# A nanobody against a bacterial DNA-binding protein

A phenylalanine on a helix, a few residues ahead of a glycine-proline loop, marked this site on a DNA-binding protein from Pseudomonadota. Beyond it lay strands bearing methionine and leucine, and a longer loop that mixed nonpolar and charged side chains. None of the binders described here was made or assayed, and all structures and binding effects are predictions.

Target sequence: MNKAILINTEMIERDLFERHGPMISDDALRIALGYRSMDAFRQALTRKTVPIPIFSVENRRGKYALVKDLAFWLAKQRNESIQ

Starting nanobody: EVQLLESGGGEVQPGGSLRLSCAASGFTSKILLMSWYRQAPGKQREWVSTIDDSGILYYAESVKGRFTISRDNAKNTLYLQMSSLRAEDTAVYYCAAIVRIGYSDYGNRPRYSAYWGQGTLVTVKP

Computed backbone of the complex, before any changes:
Amino acid sequence: MNKAILINTEMIERDLFERHGPMISDDALRIALGYRSMDAFRQALTRKTVPIPIFSVENRRGKYALVKDLAFWLAKQRNESIQ
Amino acid sequence: EVQLLESGGGEVQPGGSLRLSCAASGFTSKILLMSWYRQAPGKQREWVSTIDDSGILYYAESVKGRFTISRDNAKNTLYLQMSSLRAEDTAVYYCAAIVRIGYSDYGNRPRYSAYWGQGTLVTVKP
Repeated sequence: MNKAILINTEMIERDLFERHGPMISDDALRIALGYRSMDAFRQALTRKTVPIPIFSVENRRGKYALVKDLAFWLAKQRNESIQ
Repeated sequence: EVQLLESGGGEVQPGGSLRLSCAASGFTSKILLMSWYRQAPGKQREWVSTIDDSGILYYAESVKGRFTISRDNAKNTLYLQMSSLRAEDTAVYYCAAIVRIGYSDYGNRPRYSAYWGQGTLVTVKP
């Protein structure tokens, strides 16, 4: 694995974790992934085009992701845009 | 059936202390982490504290030095010791747990499940 991606992941994870804890959901998650609306996000889930694992909570509405997974994906996007 | 049941909420004066408990039952997979979140009326849910499966502790800046998270593995119970309570700590406090339930058919992607309790109300009176 690219060491720069791992370092950037840790930095991004720390920032996200302070704001959201270990999981991020719904509108904050949608914004971080770049979806224009919750409807766009839900459509992407149906089409299986969301780039990180998304999970639901039993007996609760909402879509969740681990901050660690989101941070890794964001670090990858940044690294690819540099090279 | 997986359940998380919070208790220990109540009314307290500013500067007071409370200890919240969250009894976990019915889990068949190892819990990766357990957390406390809180939600005041009309506000977004806010992360408070986390303990992971290695015992590493995490706190939101707003509660550092005042709250202590801990877990009793023998009782499968999560705790939040709150001290130096302030009016802004008034909220419903929720226990949450995340487990890894497997991997996708592609073998590359972990699959998770998360659980929330029903919450316990903490009120810090003026």

Numbering is sequential along each chain and follows no antibody scheme. In the starting model, the nanobody's CDR2 and framework W47 covered target F17, CDR1 reached target P22, and CDR3 lay across target M23, F55 and L66. Each round mutated the best design so far and was compared with it.

## CDR2 at the helix and CDR3 at the long loop

Round 1 made Y58I in CDR2, where the tyrosine rested against target F17. Predicted binding was about the same, and the starting design stayed. Isoleucine also met F17, suggesting that this contact did not require a ring.

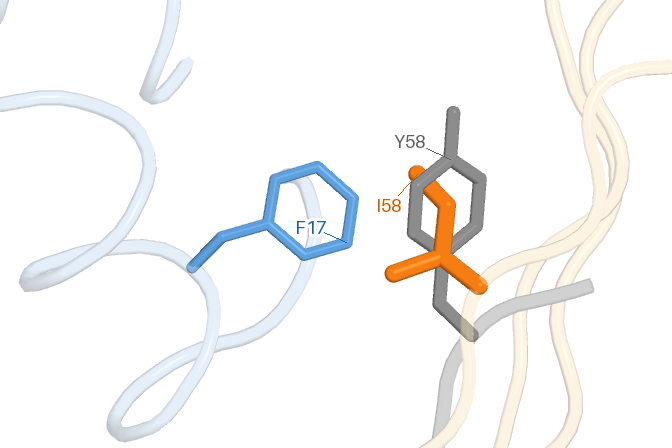
Y58I beside target F17, with the old side chain in gray, the new one in orange and the target in blue. In every panel, a dashed line is a polar contact in that particular model; some don't hold up in repeat predictions, and the text doesn't count them.

Round 2 combined T50W, at a CDR2 threonine touching target F17 and P22, with Y115M, at a CDR3 tyrosine lying on target E58. The pair was expected to hurt and was dropped. The variant could not be placed reliably on the target. Tryptophan may have been too bulky for the threonine's space, but neither mutation was tried alone.

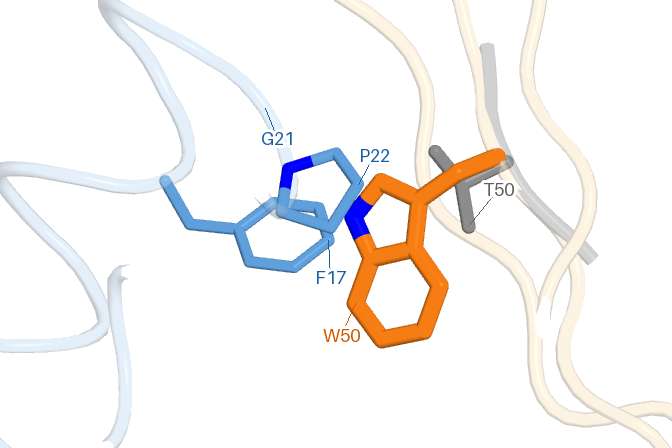
T50W laid onto the earlier design's pose, with target F17, G21 and P22.

Round 3 made R109K and Y112F in CDR3. The arginine had hydrogen-bonded to the backbone of target I52, and the tyrosine had covered target F55 and L66. This variant was predicted to bind worse and was set aside. Its pose was uncertain, leaving no contacts to explain the cost of such conservative changes.

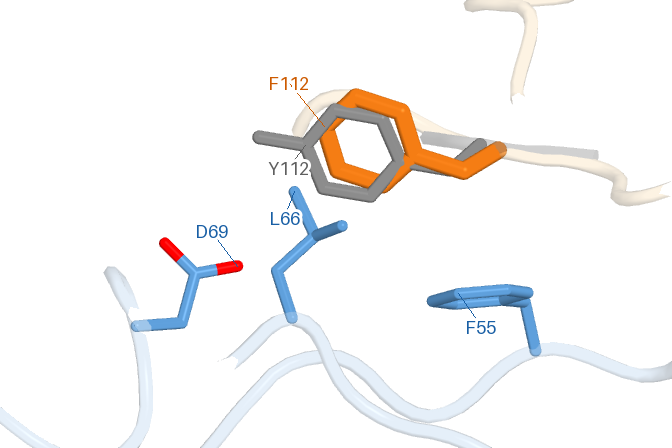
Y112F near target F55, L66 and D69.

Round 4 paired S29Y, at a CDR1 serine with no lasting target contact, with Y58R, at the tyrosine on target F17. Together they were predicted to boost binding greatly, and both were carried forward. R58 kept the F17 contact and added a salt bridge to target E13, while Y29 still had no steady partner. Nanobody Y37 and I98 also gained contact with target P22. The salt bridge seemed the likeliest explanation, although this round did not separate the mutations.

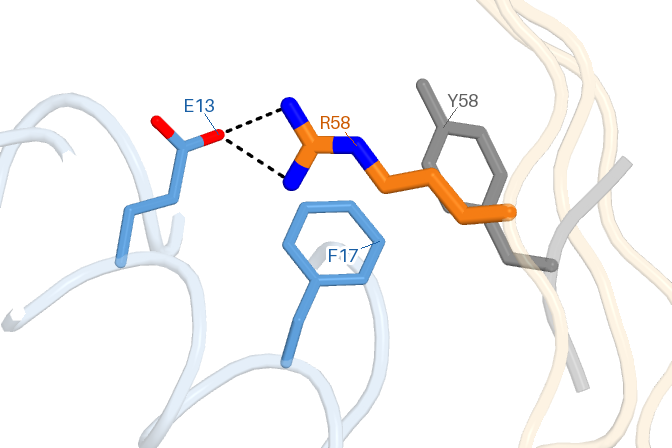
Y58R with target E13 and F17.

## Around the proline and the strands

Round 5 introduced S35D at a CDR1 serine that only grazed target P22. The mutation was computed to be unfavorable and was not kept. Aspartate made fuller contact with the proline, but that probably put a charge against a nonpolar ring with nothing to compensate for lost water.

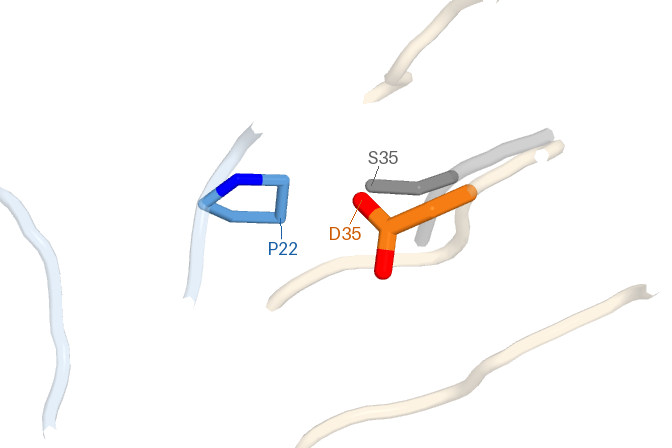
S35D next to target P22.

In round 6, R100L replaced a CDR3 arginine that made no consistent contact with the target. Expected affinity was essentially unchanged, so the arginine stayed. Leucine found no partner either, as would fit a position outside the interface.

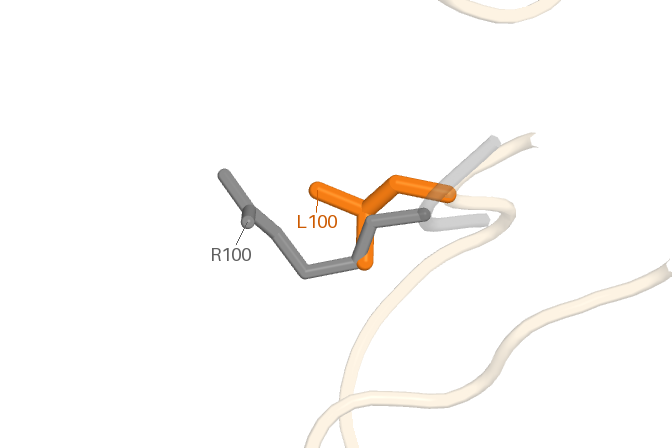
R100L, with no target residue near enough to be drawn.

Round 7 tried Y112W, enlarging the CDR3 ring that sat on target P53, F55 and L66. The change was computed to be about neutral and was not adopted. Tryptophan kept F55 and L66, gave up P53 and hydrogen-bonded to target D69, so gains and losses may have cancelled.

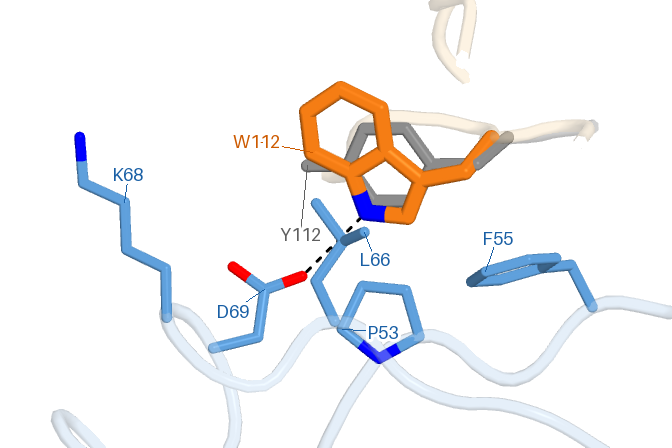
Y112W among target P53, F55, L66, K68 and D69.

## The glutamates of the helix and the long loop

Round 8 made R58M, replacing the arginine that paired with target E13 and leaned on F17. This was expected to reduce affinity, and R58 was retained. Methionine still touched F17 but could form no salt bridge, which supported the idea that the charge pair mattered.

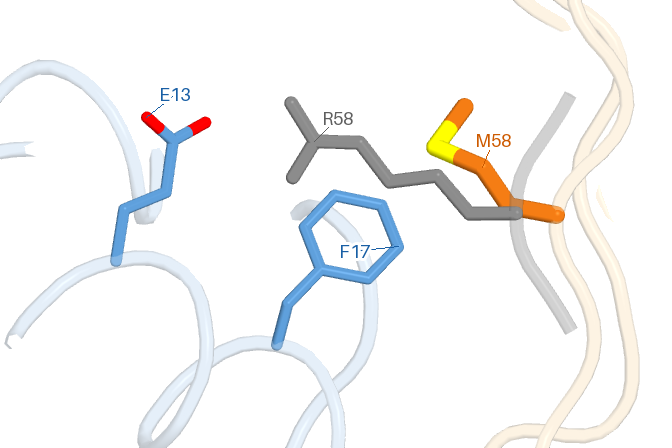
R58M with target E13 and F17.

Round 9 turned to the CDR3 tyrosine lying against target E58, with Y115W. The variant was predicted to bind better and became the best design so far. Tryptophan lay on the same glutamate, while nanobody A114 lost its contacts with target M23 and V57. The broader ring may have covered E58 more fully, though no new partner accounted for the gain.

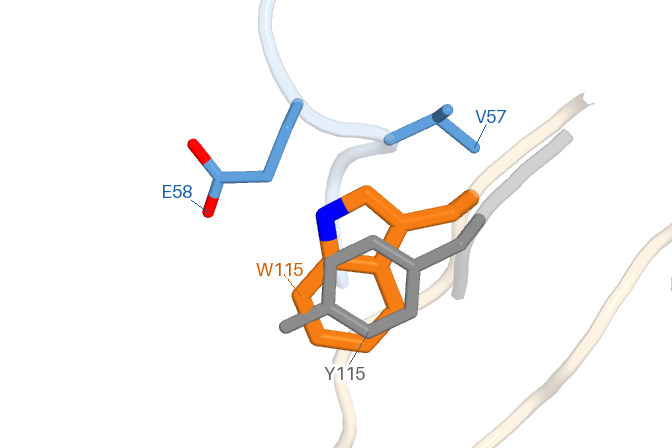
Y115W beside target V57 and E58.

Round 10 combined L33D, at the CDR1 leucine on target P22, with R58H, at the arginine engaging target E13 and F17. The pair was predicted to diminish binding sharply and was rejected. Aspartate hardly reached P22, and histidine kept F17 without the salt bridge. Lost nonpolar packing and the lost charge pair could both have contributed.

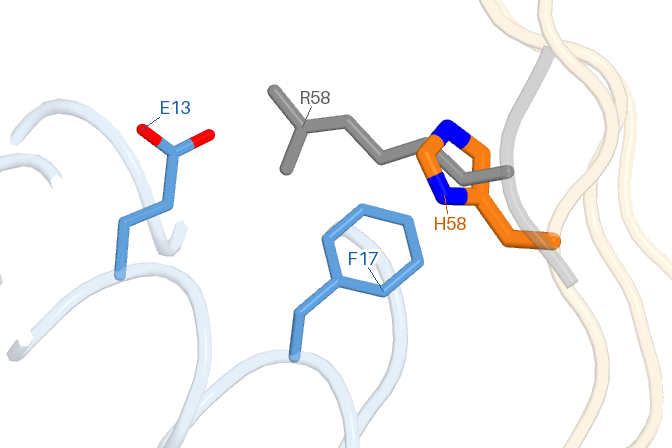
R58H with target E13 and F17.

## CDR3 across the strands and the long loop

Round 11 made Y112N at the tyrosine spanning target P53, F55 and L66. It was expected to hurt, so the tyrosine stayed. Asparagine only brushed F55 and L66, and nanobody R109 lost contacts along target V50, I52 and P53. A small polar side chain apparently could not cover this hydrophobic patch as tyrosine or tryptophan had.

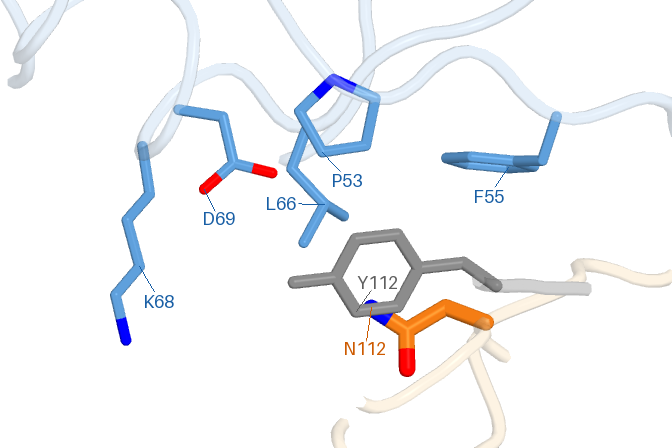
Y112N among target P53, F55, L66, K68 and D69.

In round 12, R109M replaced an arginine that hydrogen-bonded to the backbone of target V50 and I52 and lay along I52 and P53. Computed binding scarcely moved, and the arginine was kept. Methionine preserved the packing without the hydrogen bonds, suggesting that those bonds brought little net benefit.

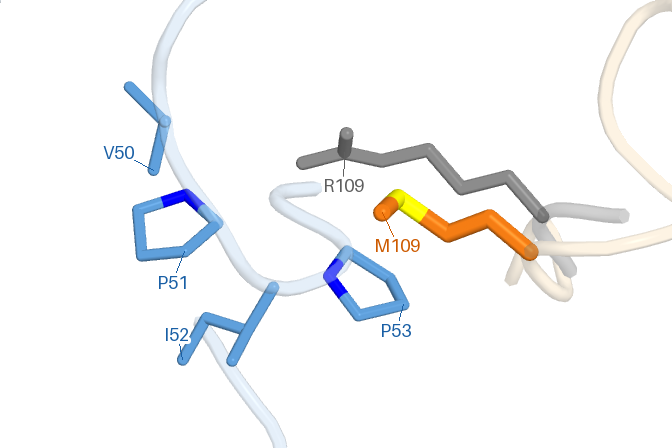
R109M along target V50, P51, I52 and P53.

Round 13 joined L33E, at the leucine on target P22, with W115Y, at the tryptophan on target E58. The combination was computed to be unfavorable and was discarded. Glutamate made only glancing contact with target F17 and P22, while tyrosine still lay on E58. Undoing round 9 could explain the loss, though a charge beside nonpolar residues may have added to it.

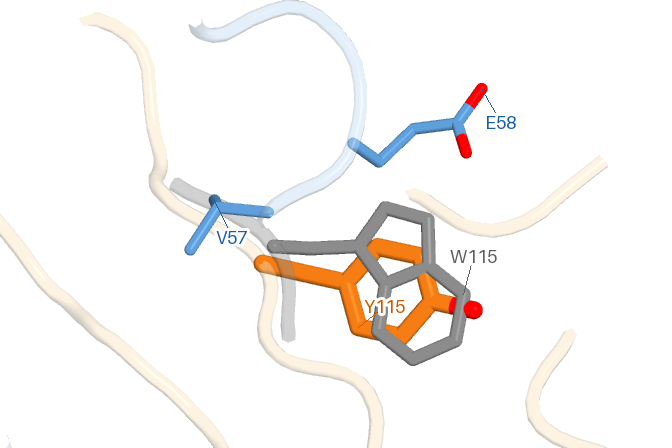
W115Y beside target V57 and E58.

Round 14 made I98T and Y112H in CDR3. The isoleucine had nestled against target P22, M23 and L66, and the tyrosine against target P53, F55 and L66. The variant was predicted to bind far worse and went no further. Threonine scarcely reached M23 and L66, while histidine held F55 and L66 but lost P53. Smaller, more polar side chains probably left the patch around L66 poorly covered, although their separate shares were unknown.

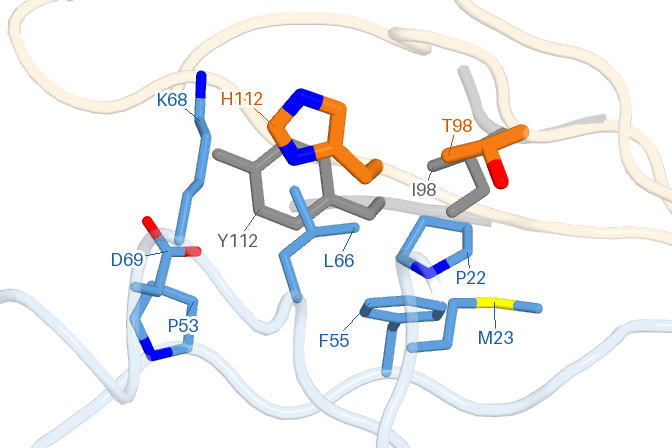
Y112H and I98T with target P22, M23, P53, F55 and L66.

Round 15 tried W115V at the ring resting on target E58. This was expected to reduce affinity severely, and tryptophan remained. Valine made no stable target contact, and the nanobody's own E1 came near E58, bringing like charges together. A short branched side chain seemed unable to reach the surface that either aromatic ring had covered.

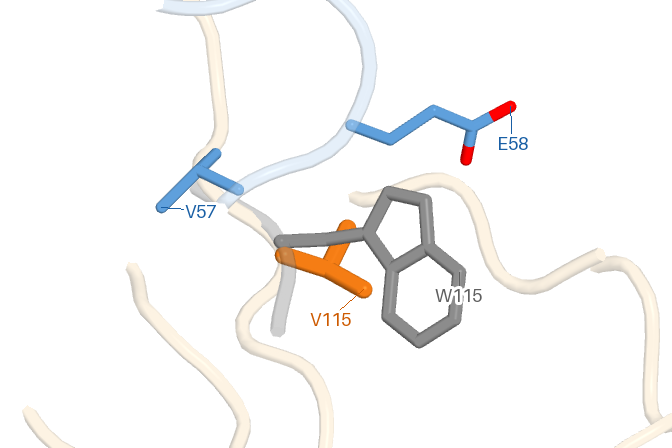
W115V beside target V57 and E58.

Round 16 made P110L at a CDR3 proline that just skimmed target P53. The mutation was predicted to diminish binding and was left behind. Leucine touched P53 just as lightly, so the contacts did not explain the result. Proline's rigidity may have helped shape the loop.

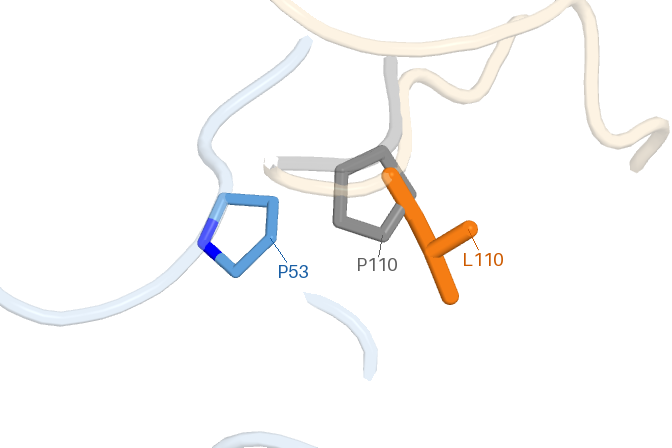
P110L near target P53.

## The helix face and its neighbors

Round 17 paired R58K, at the arginine on target E13 and F17, with A114S, at a CDR3 alanine that touched target F55 and shared a backbone hydrogen bond with target E58. Together they were expected to hurt, and neither was kept. Lysine preserved both the salt bridge and the F17 contact. Serine kept the backbone bond but touched target V57 instead of F55, and nanobody Y37 lost its hydrogen bond to the backbone of target H20. The interface may have shifted, and either mutation could have been responsible.

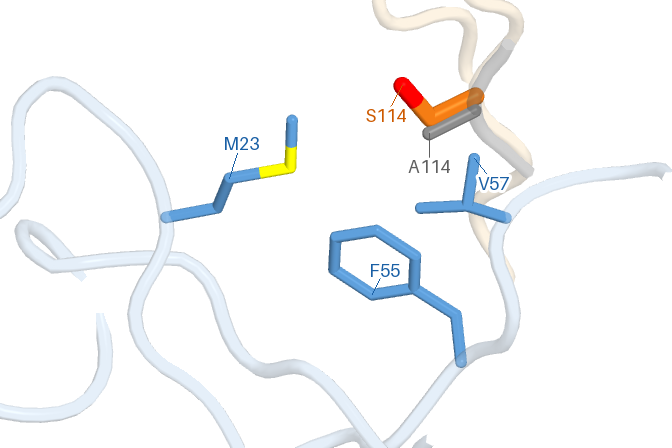
A114S with target M23, F55 and V57.

Round 18 introduced L33Y at the CDR1 leucine whose only partner was target P22. It was expected to enhance affinity and was adopted. Tyrosine kept P22 and also reached target F17 and L66, although nanobody Y37 lost its P22 contact. The larger ring probably helped by spanning the nonpolar surfaces of helix, loop and strand.

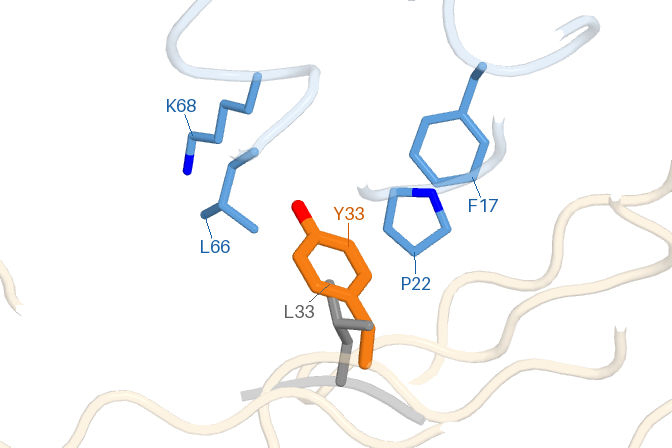
L33Y among target F17, P22, L66 and K68.

## The whole interface

The best design overall carried S29Y, L33Y, Y58R and Y115W. It was predicted to bind far better than the start, and its interface was modelled with confidence.

Final nanobody: EVQLLESGGGEVQPGGSLRLSCAASGFTYKILYMSWYRQAPGKQREWVSTIDDSGILRYAESVKGRFTISRDNAKNTLYLQMSSLRAEDTAVYYCAAIVRIGYSDYGNRPRYSAWWGQGTLVTVKP

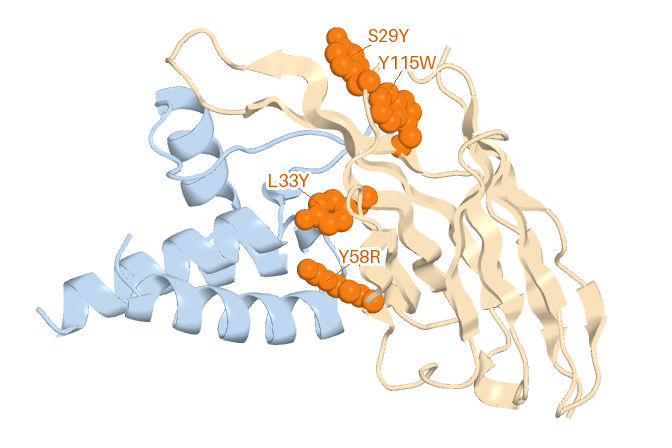
The final complex, with the target in pale blue, the nanobody in pale orange and the side chains that differ from the start as orange spheres.

The predictions favored broad nonpolar coverage of target F17, P22, M23, F55 and L66. On the nanobody, that meant tyrosine at 33, tyrosine or tryptophan at 112, and probably a hydrophobic residue such as isoleucine at 98. They also favored arginine at 58, pairing with target E13 while lying on F17, and a large ring at 115, preferably tryptophan, against target E58. Framework Y37, W47 and W116 contacted the target as well but were never varied. Nanobody position 100 tolerated leucine and 109 tolerated methionine, while any contribution from Y29 remained unresolved.

The predictions disfavored removing the nanobody's positive charge at 58, putting a small side chain at 112 or 115, replacing P110 with leucine, and setting an acid beside target P22. That last penalty was seen in isolation at nanobody position 35, and only alongside other mutations at 33.